# Side-chain replacements in a nanobody against a DUF1048 protein

The starting design is a nanobody (VHH) modelled against a largely helical site on a DUF1048 domain-containing protein from unclassified Bacillota. Every structure and outcome here is computed rather than measured.

Target sequence, possibly one domain of the protein: MVEELMNRYWDMAMESGPDLEGFVKRAAAGEFGPVSRADITAFLREVEAITIANIETKASEGGVFARMKDEVIQETRAQINELIEKYGEM

Starting nanobody: QVQLQESGGGLVQPGGSLRLSCAASGTIFGYLRMGWYRQAPGKERELVASILLLGRTIYAESVEGRFTISRDNVKNTLYLQMNSLKPEDTAMYYCRDDSSESWGQGTQVTVSS

Numbering is sequential along each chain and follows no antibody scheme.

In CDR1, Y31 lies against target N54, K58 and F65, L32 meets target V64, F65, M68 and V72, and R33 forms salt bridges with target E71 and E75. In CDR2, L53 touches target T51 and I55, L54 hydrogen-bonds backbone to backbone with target L20, and R56 reaches target Q79 and E82. In CDR3, S99 rests on target F65, while E101 touches target V64 and pairs with target R67. The framework meets target E15, G17 and P18.

All replacements are in the nanobody. Each design is made from, and compared with, the running best, initially the starting design.

## R56K/E101G

Problem: Would R56K/E101G be a predicted gain or loss for binding?

Solution: A loss, with no reliable pose. Lysine keeps the charge that R56 offers target E82 but has less reach, while glycine cannot bridge to target R67. Either replacement could be responsible.

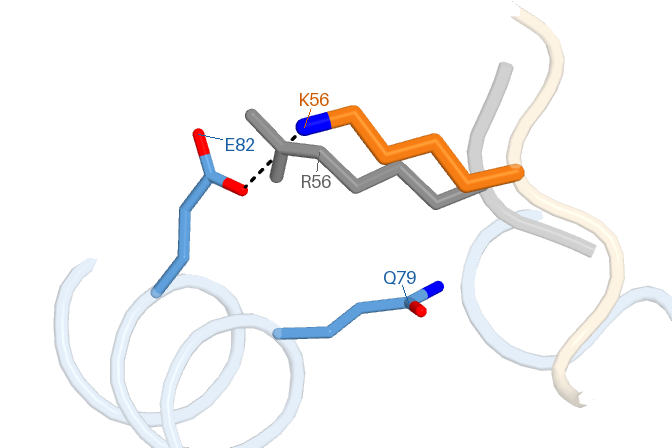
R56K near target Q79 and E82, with the old side chain gray, the new one orange and target residues blue. Each close-up shows one of several predicted models, with close polar atoms joined by dashes; the description keeps to bonds found in a majority of the models.

## Y31E/L32V/R33D

Problem: What's the computed verdict on Y31E/L32V/R33D?

Solution: Unfavourable, with weaker predicted binding and an uncertain pose. Two CDR1 side chains beside target F65 lose hydrophobic surface, and aspartate replaces the positive partner of target E71 and E75. Poorer packing and repulsion are both plausible.

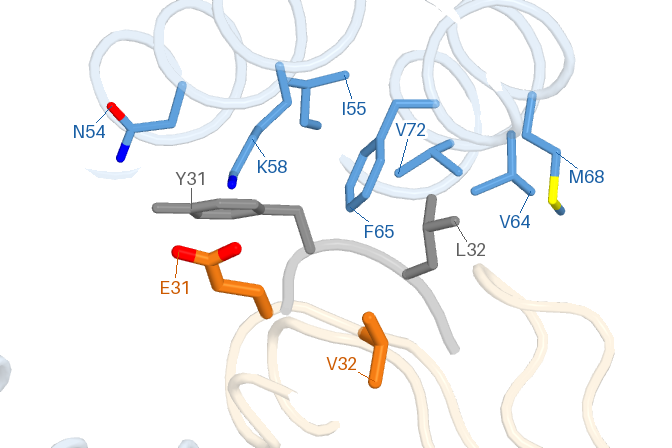
Y31E/L32V laid onto the earlier pose, with target K58, F65, M68 and V72.

## L53V/L54F/E101D

Problem: How does L53V/L54F/E101D affect the modelled bound state?

Solution: It is destabilised, and its geometry is unresolved. Valine shortens the side chain facing target T51 and I55, phenylalanine adds bulk near target L20, and aspartate may fall short of target R67. Their effects cannot be separated.

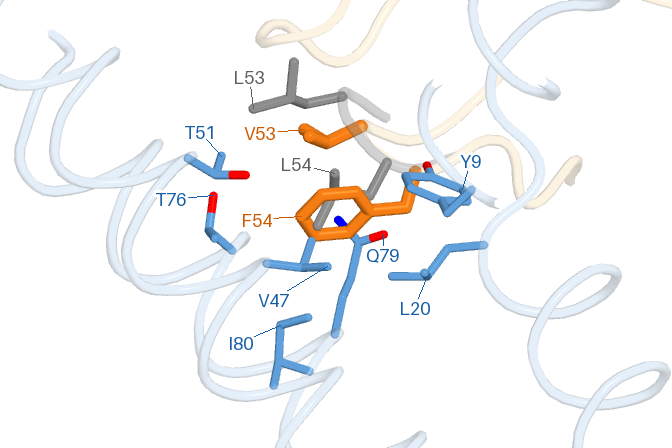
L53V/L54F near target Y9, L20, T51 and Q79.

## R56W

Problem: Is R56W expected to be a gain or a loss for binding?

Solution: A large loss, leaving no dependable pose. Tryptophan cannot form arginine's salt bridge with target E82. This single replacement suggests that the CDR2 position needs positive charge, flexibility or both.

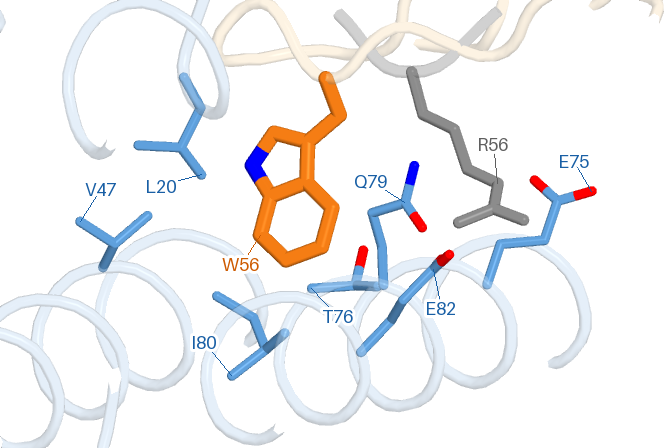
R56W near target E75, Q79 and E82.

## Y31L/L52R/S99D

Problem: What's the predicted verdict on Y31L/L52R/S99D?

Solution: Unfavourable: modelled binding weakens, and placement is uncertain. Y31 loses its ring and S99 becomes charged, both beside target F65. Arginine might suit target E75, which L52 only grazes, but any benefit is hidden in the combination.

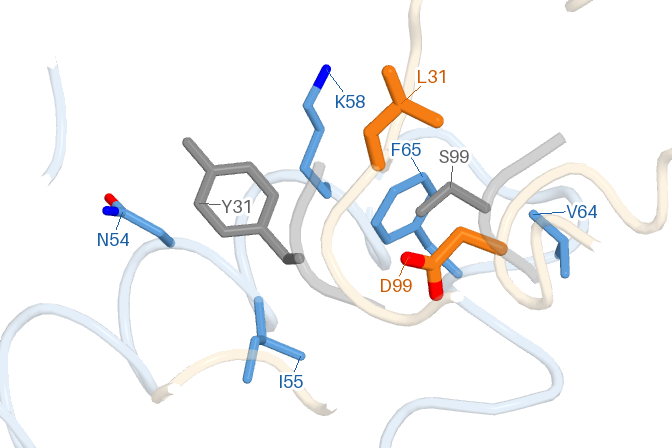
Y31L/S99D laid onto the earlier pose, with target K58, V64 and F65.

## Y31F

Problem: How would you characterise the impact of Y31F on the predicted bound state?

Solution: Its stability is essentially unaltered. Phenylalanine keeps the contact with target F65 but drops those with target N54 and K58, so the hydroxyl appears dispensable. The starting design remains the running best.

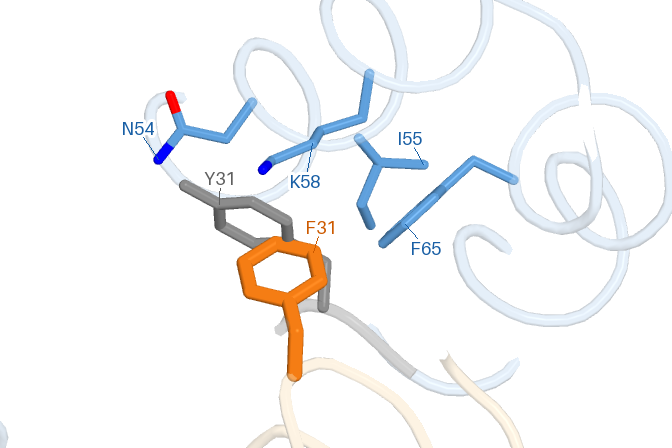
Y31F near target N54, K58 and F65.

## L32W/L54H/G55N

Problem: Would L32W/L54H/G55N be a gain or a loss for predicted binding?

Solution: A gain, making this the running best. W32 gives up target V64 but spans target I55, K58, F65, M68 and V72, a largely nonpolar surface suited to a broad ring. Y31 meanwhile leaves target K58 and F65.

In CDR2, H54 retains the backbone bond to target L20 and nestles against target Y9, W10, L20 and V47. It adds hydrogen bonds to target Y9 and T51, which leucine's side chain cannot make, and a backbone-mediated one to target Q79. N55 bonds to the backbone of target P18, which glycine only brushes. All three may contribute, but none is tested alone.

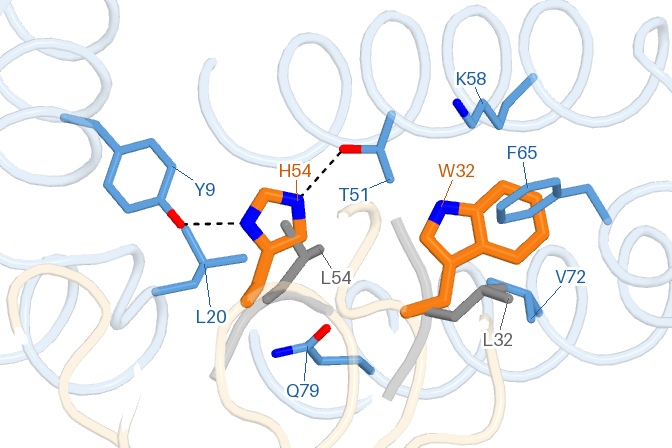
L32W/L54H with target Y9, L20, T51, K58, F65 and V72.

## L53T/R56S/S99F

Problem: What verdict do the predictions give on L53T/R56S/S99F?

Solution: Strongly unfavourable, with much weaker expected binding and no trustworthy pose. Threonine offers less hydrophobic surface to target I55 and V72, serine removes the bridge to target E82, and phenylalanine may crowd target F65.

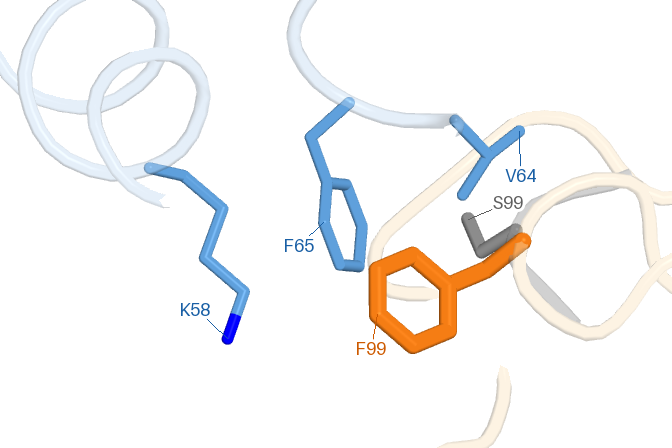
S99F laid onto the earlier pose, with target K58, V64 and F65.

## S99D

Problem: What does S99D do to the computed bound state?

Solution: It is greatly destabilised, and no clear pose emerges. A small neutral CDR3 side chain becomes a carboxylate beside target F65. The likely cost is shedding water from a charge against a nonpolar surface.

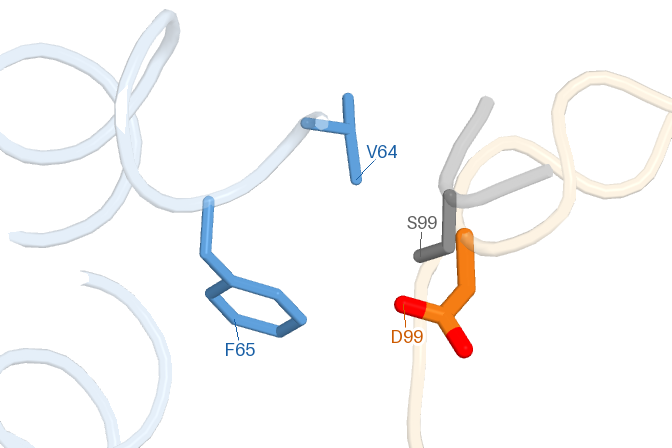
S99D near target V64 and F65.

## L52F

Problem: Would L52F be a modelled gain or loss for binding?

Solution: Neither one. Leucine and phenylalanine both lie against target E75, and the ring finds no additional partner. The running best keeps leucine.

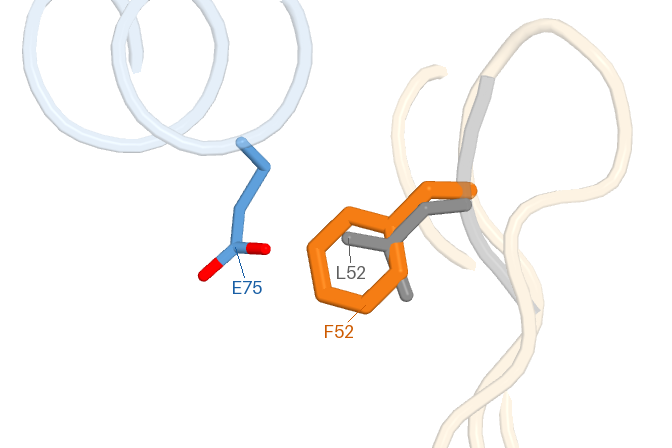
L52F beside target E75.

## S99P

Problem: What's the computed verdict on S99P?

Solution: Unfavourable, with weaker predicted binding. Proline still touches target F65, but H54, over in CDR2, loses its hydrogen bond to target Q79. Proline's rigid backbone may shift how the nanobody sits, though the local contacts do not explain the result.

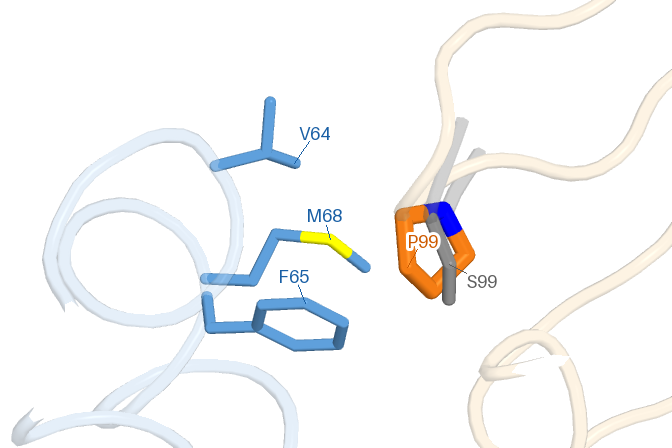
S99P near target V64, F65 and M68.

## R33S/D98K/S99T

Problem: How would you characterise the modelled bound state after R33S/D98K/S99T?

Solution: It is greatly destabilised. S33 has no lasting target contact, forfeiting the bridges to target E71 and E75. In CDR3, K98 picks up target E71 and T99 adds target V64, but W32 loses target M68 and E101 loses target V64. A new salt bridge apparently cannot offset these disruptions.

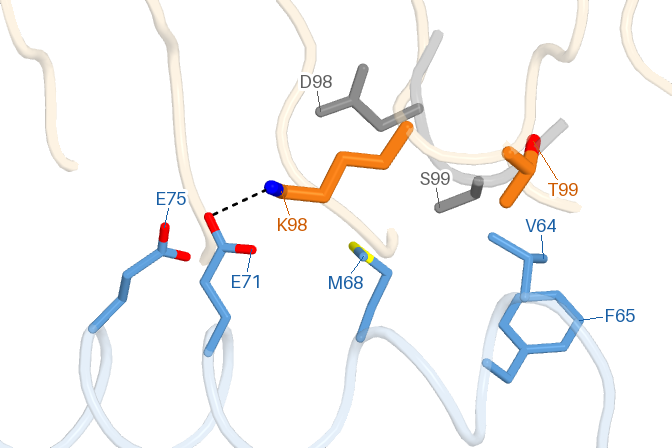
D98K/S99T near target V64, F65, M68 and E71.

## R33K

Problem: Is R33K a predicted gain or loss for binding?

Solution: A large gain, and the new running best. Lysine keeps the bridge to target E71 while releasing target M68 and E75. Nanobody R56 now bridges to target E75 as well as E82, and touches target A78. The smaller charged group may let the two nanobody residues share this acidic helix more effectively.

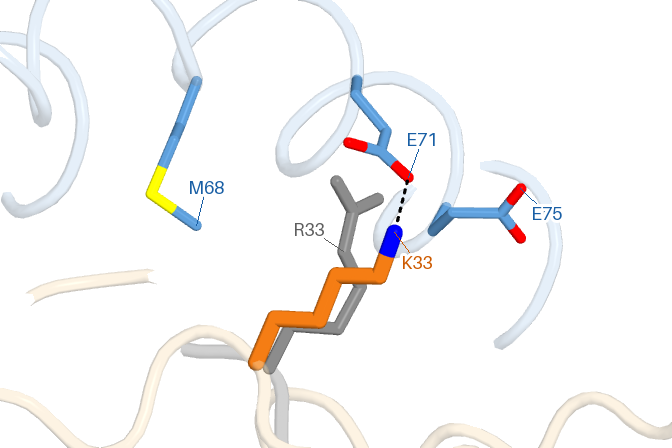
R33K near target M68, E71 and E75.

## R56Q/E101Y

Problem: What's the predicted verdict on R56Q/E101Y?

Solution: Strongly unfavourable, with much weaker modelled binding and no settled pose. Both new side chains are neutral, so neither can supply the salt bridges from R56 to target E75 and E82 or from E101 to target R67. The loss fits the earlier R56W result, although E101Y may share the blame.

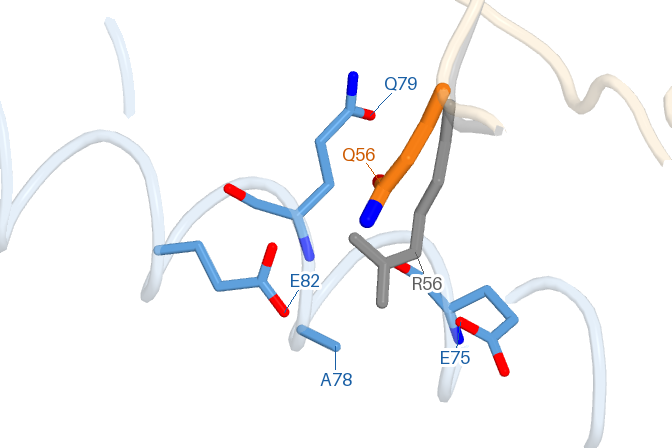
R56Q laid onto the earlier pose, with target E75, A78, Q79 and E82.

## F29Y/L52F

Problem: How does F29Y/L52F affect the predicted bound state?

Solution: It is stabilised, and this design becomes the running best. In CDR1, F29 only skims target F65, whereas Y29 rests against target K58 and F65. F52 touches target E71 as well as E75. The earlier neutral L52F result points towards tyrosine, but it predates K33, so the credit remains uncertain.

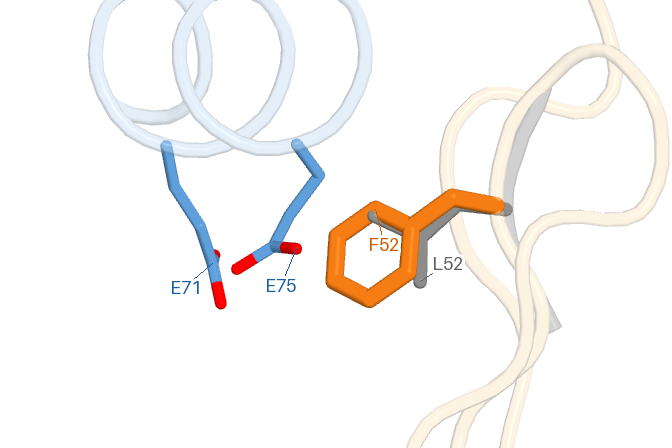
L52F beside target E71 and E75.

## Y29F/N55G

Problem: Would Y29F/N55G be an expected gain or loss for binding?

Solution: A loss, so both residues stay as they are in the running best. F29 fails to hold the contacts with target K58 and F65. N55, by now resting on target D19, becomes a glycine that hardly reaches the target. Nanobody L53 also trades target V72 for T51. At least one of the two reverted residues appears to matter.

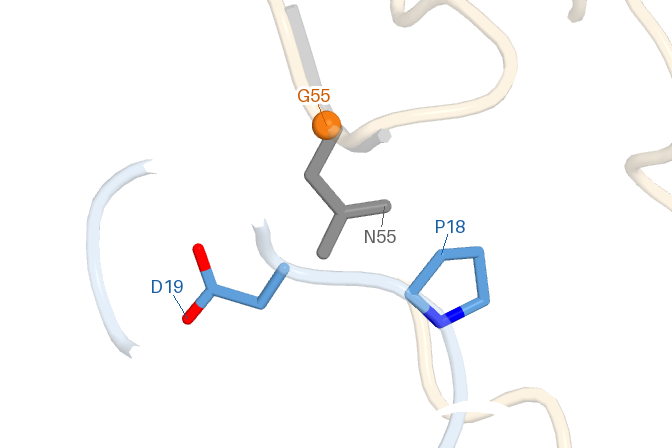
N55G near target P18 and D19.

## What this target wants from a binder

The overall best carries F29Y/L32W/R33K/L52F/L54H/G55N. Its interface is confidently modelled, and its predicted binding is far better than the starting design's.

Final nanobody: QVQLQESGGGLVQPGGSLRLSCAASGTIYGYWKMGWYRQAPGKERELVASIFLHNRTIYAESVEGRFTISRDNVKNTLYLQMNSLKPEDTAMYYCRDDSSESWGQGTQVTVSS

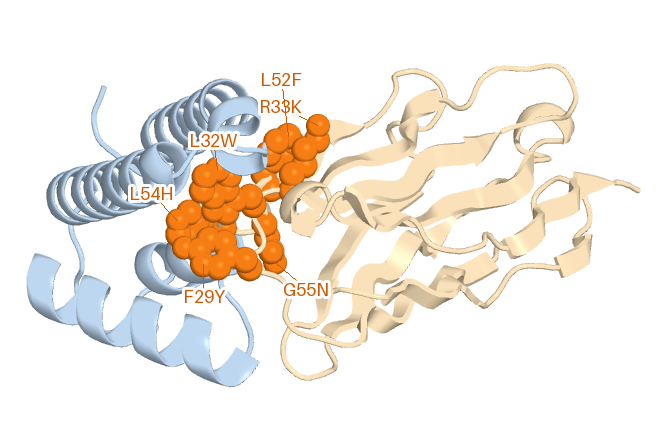
The final complex, with the target pale blue, the nanobody pale orange and side chains that differ from the start as orange spheres.

The predictions favor positive charges along the target's acidic helix: nanobody K33 facing target E71, and R56 facing target E75 and E82. They also favor aromatic cover, from Y29 and W32, around target K58 and F65, with L53 against target I55 and V72. H54 offers both packing and hydrogen bonding near target Y9, L20 and T51, with N55 beside target D19. Support for these aromatic and polar choices comes from combined replacements.

In CDR3, the predictions favor small, neutral S99 beside target F65 and, less certainly, E101 opposite target R67. Nanobody positions 31 and 52 tolerate phenylalanine. The computed results argue against aspartate or proline at position 99 and against removing the positive charge at 33 or 56, and every design that replaces R56 or E101 fares worse.